User: The target is a bacterial zinc-binding protein: MMEDNKENVCSAAPTLIFACSGAADVGAIADRAARKLTADGAGKMYCLAGIGGRVPGILKTTEEAEKILAIDGCPLDCTKLSLEEAGFTEFEHIKVTDLDLEKGKSPATDENIATVVQAMLLKLSD

The starting antibody Fv is: VH: QVQLVQSGAEVKKPGSSVKVSCKASGGTFSKITIHWVRQAPGQGLEWIGRIIISYDKTNYNQKFKGRATITADKSTSTAYMELSSLRSEDTAVYYCARTRVNSTGRLAYWGQGTLVTVSS VL: QIQLTQSPSSLSASVGDRVTITCSASSSIYYVYWYQQKPGKAPKAWIYYTSFLVSGVPSRFSGSGSGTDYTLTISSLQPEDFATYYCQQTYRGITTFGGGTKVEIK

Computed backbone of the complex, before any changes:
């Protein structure tokens, strides 16, 4: 063996969550959904800015993830495009505006955040 | 376990084409990227191109654009590289290599190589 | 397309020597990969994202660098390290390799 990381070898590789944390309401929903998924133990929110900056440690951890989840607020797809530009093409993708939440009309309430969290949990169960 | 098995050695005449196959096993073929790299005798590694299987997207070294065609068949988990208008300097060992699932750029696993000899 | 220039193209060193191989890019890049190739065999992935060792690579190997200048270092050369080492970068789907550095044991 293989002491590839000296950590617990029984530990599953993490599920990483990247969110568009834009200023608009749907961006706030995306950000808070990623944080809620992390708090609930479904994955670990990771740094999208590190993907954009090609930070080697963040790229390494992302390449080693068991699953990658991408949450975008709106059709600009900043999370999706950032991951693709850095060479990551295999991720589950949810856009808040595809879940009947409209930009400018969807405050970051617990209900709206839960809608996104549940949609992402369904992707995890696949 | 991950394995890439390539087609056998070929002897070709100048002006003809060759198509090398690369059968992948031990993972999810639709989620990987296959790269093609060649190495002339005594020389270094030269990248030909790649295919991102899930996107059906190819990129080519400009040197081979117009002569190289990379394809994949998901039903057989096999990638192909075809090189046309062969000339003697195309004599080389042709490798396929694949990425891990979450990367399109690191050549983590390599096939055994296919010797293509172009001679008159 | 970004060119990678390795130096030296070959070197001879004794067992126990510290060996350093350089890889210079024609323009700034974020990281390199390194590959080891022994005669008659396919290359093996060796170092990724500049400094992380592939599983099973001995700790005497290290990688560093940024911008245009990257290095692979063997702190105490062993007989099994006789091989050719290649650097690689990928940018916007286009991959380039360095010319290789052949390491020979005196």
């Amino acid at each position: 063996m293989m002491e590839d990381n000296k950590e617990n070898v029984c530990s599953a590789a993490p599920t990483l969550i990247f969110a568009c944390s834009g200023a608009a309401d749907v961006g706030a929903i995306a950000d808070r959904a990623a944080r809620k998924l992390t708090a609930d133990g479904a994955g670990k929110m990771y740094c999208l800015a590190g993907i954009g900056g090609r930070v080697p440690g963040i790229l390494k951890t992302t390449e080693e993830a068991e699953k990658i989840l991408a949450i975008d607020g709106c059709p600009l797809d900043c999370t999706k495009l950032s991951l693709e530009e850095a060479g990551f093409t295999e991720f589950e993708h949810i856009k808040v505006t595809d879940l009947d939440l409209e930009k400018g009309k969807s405050p970051a309430t617990d209900e709206n955040i839960a809608t996104v969290v549940q949609a992402m949990l369904l992707k995890l169960s696949d | 376990q991950v394995q890439l098995v390539q087609s056998g050695a070929e002897v070709k005449k100048p002006g003809s084409s060759v198509k090398v196959s690369c059968k992948a096993s031990g993972g999810t073929f639709s989620k990987i990227t296959i790269h093609w790299v060649r190495q002339a005798p005594g020389q270094g590694l030269e990248w030909i191109g790649r295919i991102i299987i899930s996107y059906d997207k190819t990129n080519y070294n400009q040197k081979f654009k117009g002569r190289a065609t990379i394809t994949a068949d998901k039903s057989t988990s096999t990638a192909y590289m075809e090189l046309s208008s062969l000339r003697s300097e195309d004599t080389a060992v042709y490798y396929c290599a694949r990425t891990r699932v979450n990367s399109t750029g690191r050549l983590a696993y390599w096939g055994q190589g296919t010797l293509v000899t172009v001679s008159s | 397309q970004i060119q990678l220039t390795q130096s030296p193209s070959s070197l001879s060193a004794s067992v126990g020597d510290r060996v350093t191989i350089t890889c210079s890019a024609s323009s700034s890049i974020y990281y390199v990969y390194w590959y080891q190739q022994k005669p008659g065999k396919a290359p093996k992935a060796w170092i990724y994202y500049t400094s992380f060792l592939v599983s099973g690579v001995p700790s005497r190997f290290s990688g560093s660098g940024s911008g245009t200048d990257y290095t692979l270092t063997i702190s105490s050369l062993q007989p099994e390290d006789f091989a050719t080492y290649y650097c690689q970068q990928t940018y916007r789907g286009i991959t380039t390799f360095g010319g290789g550095t052949k390491v020979e044991i005196k």

Where do they meet?

Reply: The structures and binding effects here are all computed, with none measured by experiment. VL lies against the target helix around P56, L59 and K60, while VH reaches E63 and the loop from G87 to E90. Numbering runs sequentially along each chain. Antibody residues carry VH or VL, and the rest are the target's.

User: What do VH K31S and VL F52D do?

Reply: VH K31 rests against E90, and VL F52, in CDR-L2, covers P56, G57 and K60. Predicted binding is greatly reduced, so the start remains the running best. No reliable pose emerges. Aspartate may be a poor cover for proline and glycine, though either mutation could be responsible.

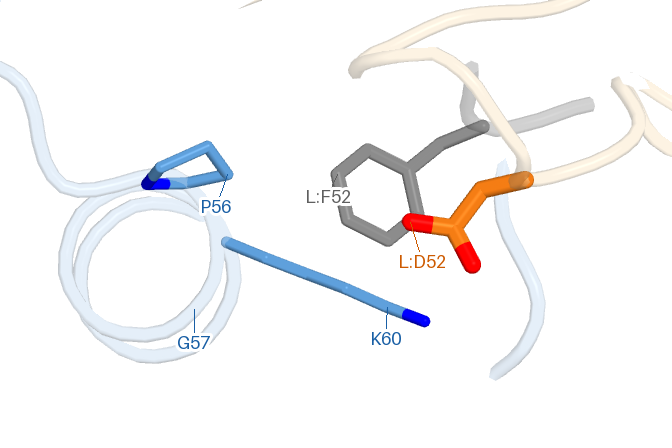
VL F52D beside P56, G57 and K60, with the old side chain gray, the new one orange and target residues blue. Only one of the repeated predictions is pictured each time, with dashes for its possible hydrogen bonds; the text goes by what most predictions agree on, which may be fewer bonds.

User: And VL Y49M with VL R92N?

Reply: VL Y49 lies across P56, L59 and K60 and hydrogen-bonds to E63, while VL R92 forms a salt bridge with E85. This mutant is far inferior by the score and cannot be placed confidently, perhaps because a broad ring and a charge pair disappear together.

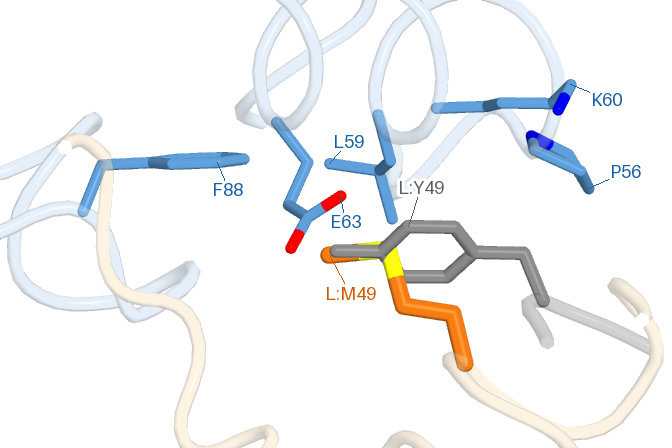
VL Y49M with P56, L59, K60 and E63.

User: What about VL F52E and VL S55A?

Reply: VL F52 covers P56, G57 and K60, and VL S55 grazes D4. The pair is predicted to diminish binding sharply, leaving the pose uncertain. Again, an acid probably cannot replace the ring's nonpolar surface.

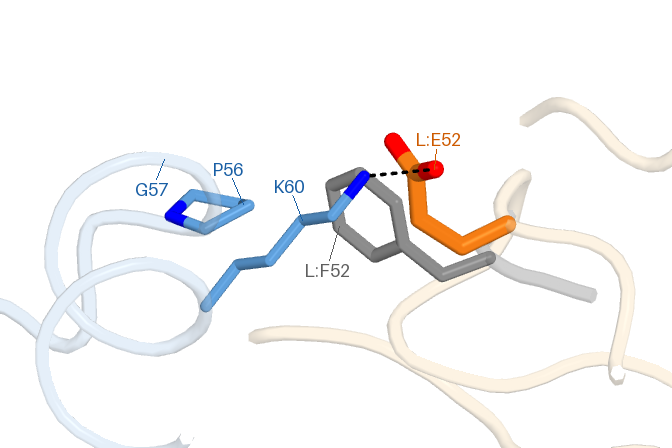
VL F52E near P56, G57 and K60.

User: How do VL Y31F and VL Y91H fare?

Reply: VL Y31 touches L59, while VL Y91 has no lasting target contact. Predicted binding is improved, making this the running best. VL F31 still touches L59, and VL H91 gains no steady partner. Dropping a hydroxyl may suit the leucine, but the contacts don't explain the gain.

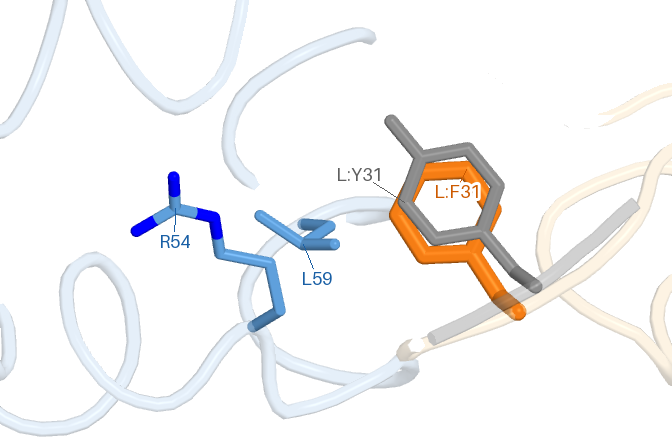
VL Y31F beside R54 and L59.

User: What happens with VH K31R and VH V101K?

Reply: Both original residues lean on E90. The mutant is inferior by the score and is set aside. VH R31 keeps that contact, VH K101 only brushes M1, E66 and E90, and VL Y49 loses its hydrogen bond to E63. Neither new residue forms a salt bridge, despite the nearby acids.

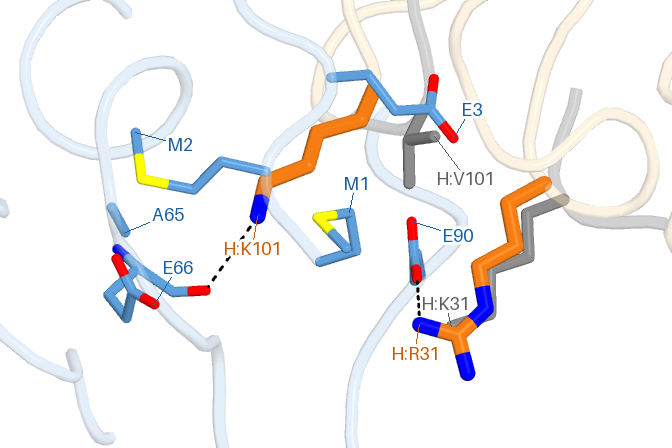
VH V101K and VH K31R with M1, E66 and E90.

User: And VH R106W with VL S55K?

Reply: VH R106 pairs with the charge of E63, and VL S55 now hydrogen-bonds to the K6 backbone. Predicted binding is heavily reduced, with no dependable pose. Losing the salt bridge is a plausible cause, though it isn't tested alone.

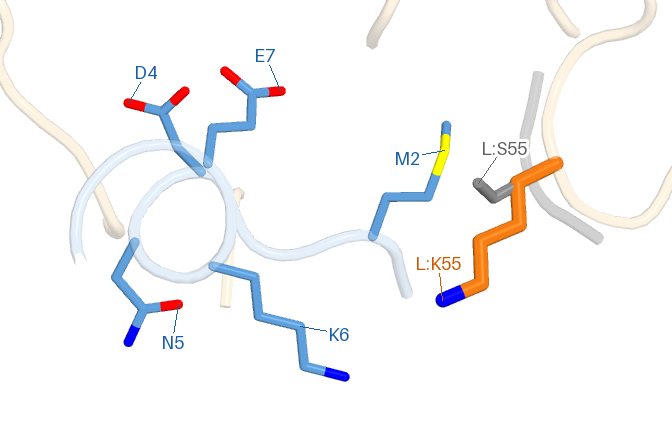
VL S55K near D4, N5 and K6.

User: What if VH V101K comes with VL S51I?

Reply: VH V101 touches E90, and VL S51 has no steady partner. This combination is predicted to boost binding and becomes the running best. VH K101 hydrogen-bonds to the E66 backbone, while VL I51 adds nonpolar contact with P56. The same lysine appears in an inferior mutant, so the accompanying mutation seems to matter.

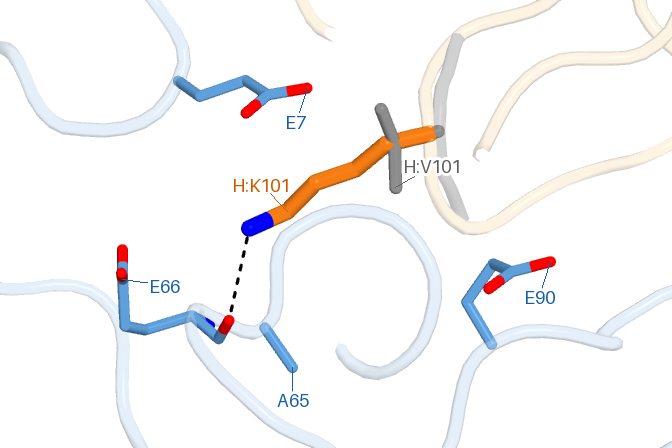
VH V101K with A65, E66 and E90.

User: How about VH Y55K and VL Y30G?

Reply: VH Y55 hydrogen-bonds to E84 and touches T89, and VL Y30 rests on R54. The mutant is superior by the score and takes over as the running best. VH K55 keeps the T89 contact, VL G30 hardly reaches R54, and VH S103 gains an E63 hydrogen bond and contact with F88. Lysine may suit the acidic surroundings, or shedding two rings may let CDR-H3 settle.

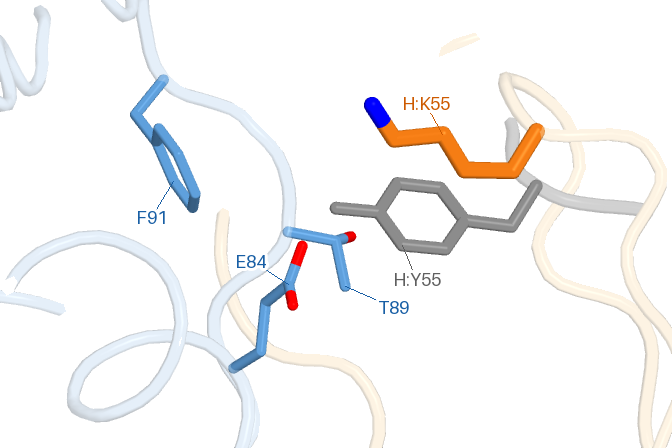
VH Y55K beside E84 and T89.

User: What do VH S103N and VL R92K do?

Reply: VH S103 engages E63 and F88, and VL R92 pairs with E85. Predicted binding is reduced. The pose moves, VH N103 holds E63 but loses F88, and VL K92 only skims E85. Positive charge alone apparently doesn't secure that bridge.

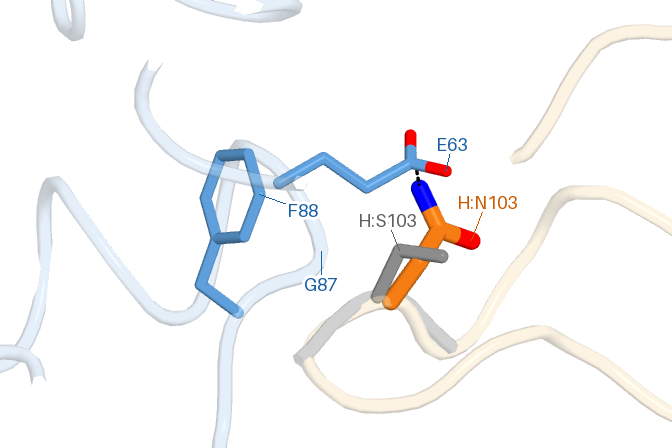
VH S103N with E63, G87 and F88.

User: And VH R100M with VL R92N?

Reply: VH R100 grazes D4, N5 and E63, while VL R92 bridges to E85. Predicted binding is essentially unchanged, so the running best stays. VH M100 settles against E63, possibly offsetting the salt bridge that VL N92 gives up.

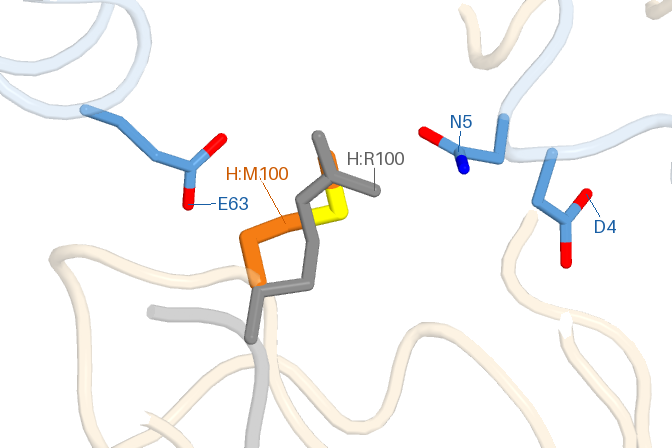
VH R100M near D4, N5 and E63.

User: What about VH K101H and VL L53Y?

Reply: VH K101 bonds to the E66 backbone, and VL L53 has no stable contact. These mutations are predicted to diminish binding. VH H101 loses that bond, while VL Y53 engages M2, N5, K6 and E7. The pose shifts and the E85 bridge breaks, suggesting that the N-terminal contacts come at the main site's expense.

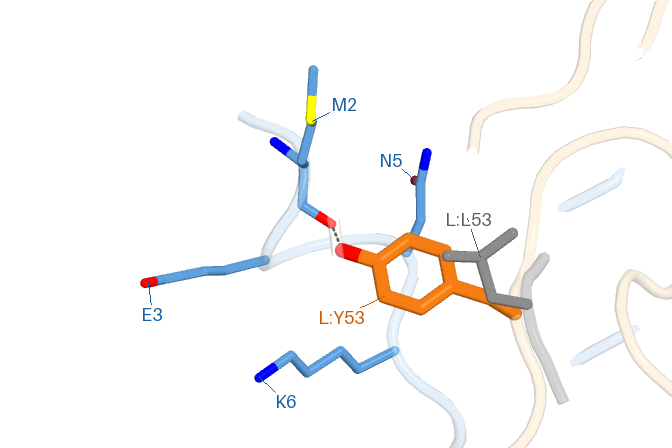
VL L53Y with M2, N5 and K6.

User: How do VL F52M and VL V54K fare?

Reply: VL F52 covers P56, G57 and K60, and VL V54 brushes D4. The result is inferior by the score. VL K54 meets D4 more fully, but VL M52 misses G57 and VH T104 fits less closely against G87. A flat ring may cover the glycine better than a flexible chain does.

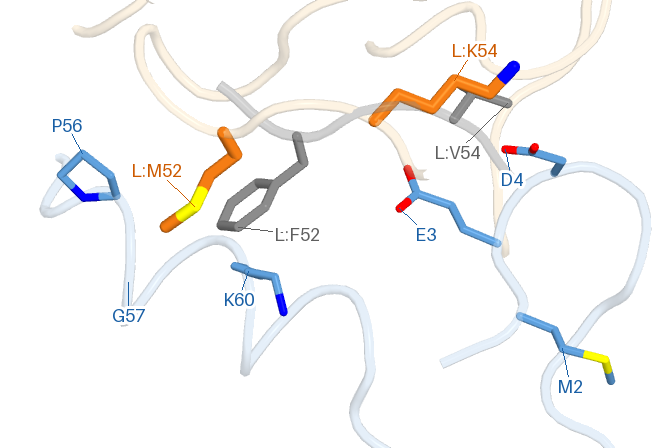
VL F52M and VL V54K with D4, P56, G57 and K60.

User: And VH S103N with VL F52I?

Reply: VH S103 contacts E63 and F88, while VL F52 spans P56, G57 and K60. Predicted binding is reduced. VH N103 loses F88 and the E63 hydrogen bond, and VL I52 loses G57. Both replacements seem to fit less well, although their effects cannot be separated.

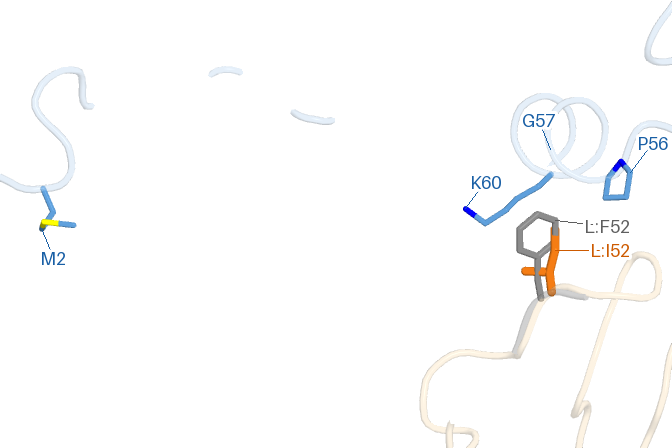
VL F52I beside P56, G57 and K60.

User: What if VL F52I comes with VL Y49N?

Reply: The two original rings together cover P56, G57, L59, K60 and E63. This mutant is far inferior by the score and has no trustworthy pose. The smaller side chains probably leave too much of the helix uncovered.

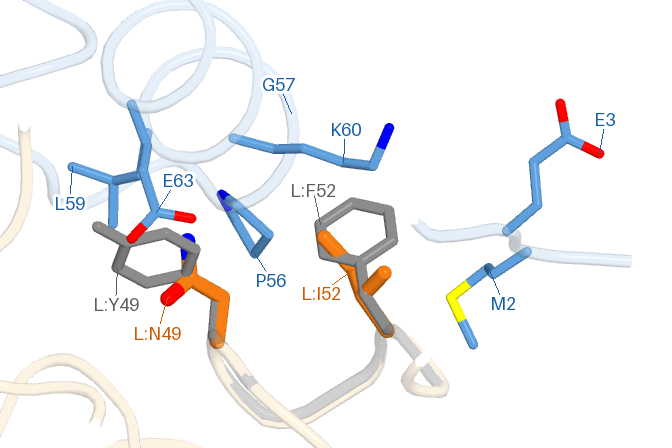
VL Y49N and VL F52I, laid onto the earlier design's pose, with P56, G57, L59, K60 and E63.

User: What happens with VH N102R and VL Y48Q?

Reply: VH N102 hydrogen-bonds to the backbone of T62, E63 and A65, and the framework residue VL Y48 leans on K60. Predicted binding is greatly reduced. In a shifted pose, VH R102 bonds to the A65 and E66 backbone, VL Q48 scarcely reaches K60, and VH S54 releases E90. Arginine may be too long for asparagine's compact network.

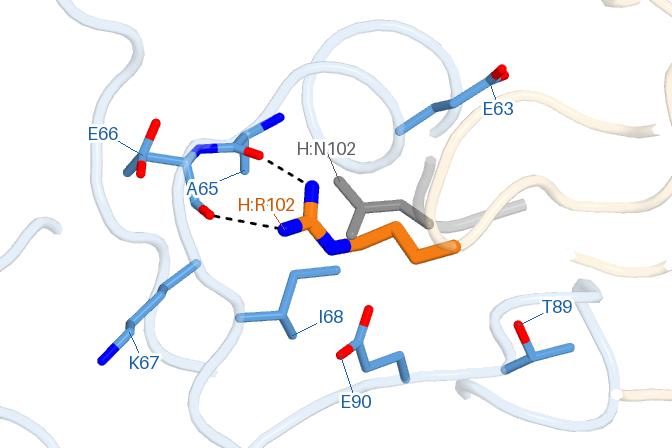
VH N102R with E63, A65, E66 and I68.

User: And VH T104Q with VL G30M?

Reply: VH T104 bonds to the G87 backbone through both its backbone and its side chain, while VL G30 grazes R54. The pair is predicted to diminish binding substantially. VL M30 gains contact with G53 and R54, but VH Q104 loses the side-chain bond, and CDR-H3 lets go of T62 and F88. Threonine's hydroxyl may help position that loop.

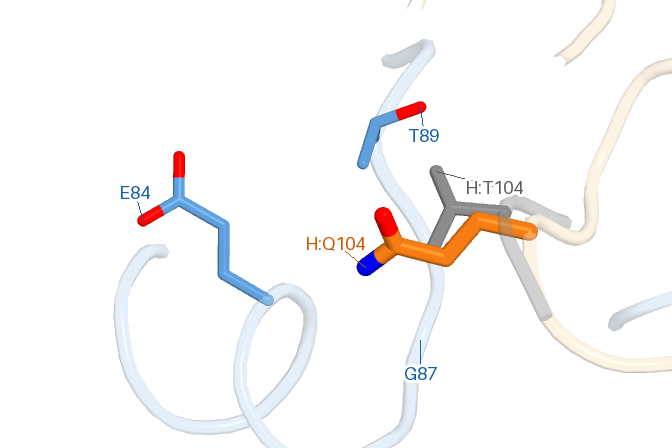
VH T104Q near E84, G87 and T89.

User: Which design is best overall, and what does this target want?

Reply: The best carries VH Y55K and VH V101K with VL Y30G, VL Y31F, VL S51I and VL Y91H. Its modelled interface is confident, and predicted binding is greatly improved over the start.

Its sequence is: VH: QVQLVQSGAEVKKPGSSVKVSCKASGGTFSKITIHWVRQAPGQGLEWIGRIIISKDKTNYNQKFKGRATITADKSTSTAYMELSSLRSEDTAVYYCARTRKNSTGRLAYWGQGTLVTVSS VL: QIQLTQSPSSLSASVGDRVTITCSASSSIGFVYWYQQKPGKAPKAWIYYTIFLVSGVPSRFSGSGSGTDYTLTISSLQPEDFATYYCQQTHRGITTFGGGTKVEIK

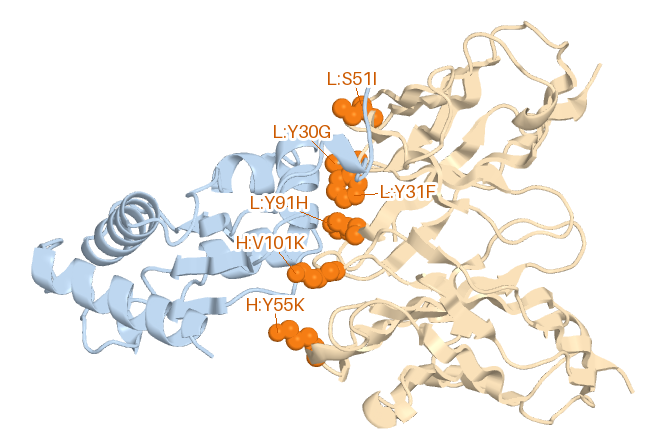
The final complex, with the target pale blue, the binder pale orange and side chains that differ from the start as orange spheres.

The predictions favor aromatic cover for the helix from P56 to E63, supplied by VL F31, VL Y48, VL Y49 and VL F52, with nonpolar VL I51 alongside. In CDR-H3, they favor compact polar residues: VH N102 and VH T104 for the target's backbone, and VH S103 for E63. Around these, VH R106 pairs with E63, VH K101 reaches the E66 backbone and VH S54 bonds to E90. VL R92 pairs with E85, though that bridge appears dispensable in one combination.

Because the mutations come in pairs, these preferences are inferences. The predictions argue against acidic or aliphatic replacements for VL F52, removing the neighboring tyrosines, enlarging the compact CDR-H3 residues, and gaining N-terminal contacts while loosening the main site.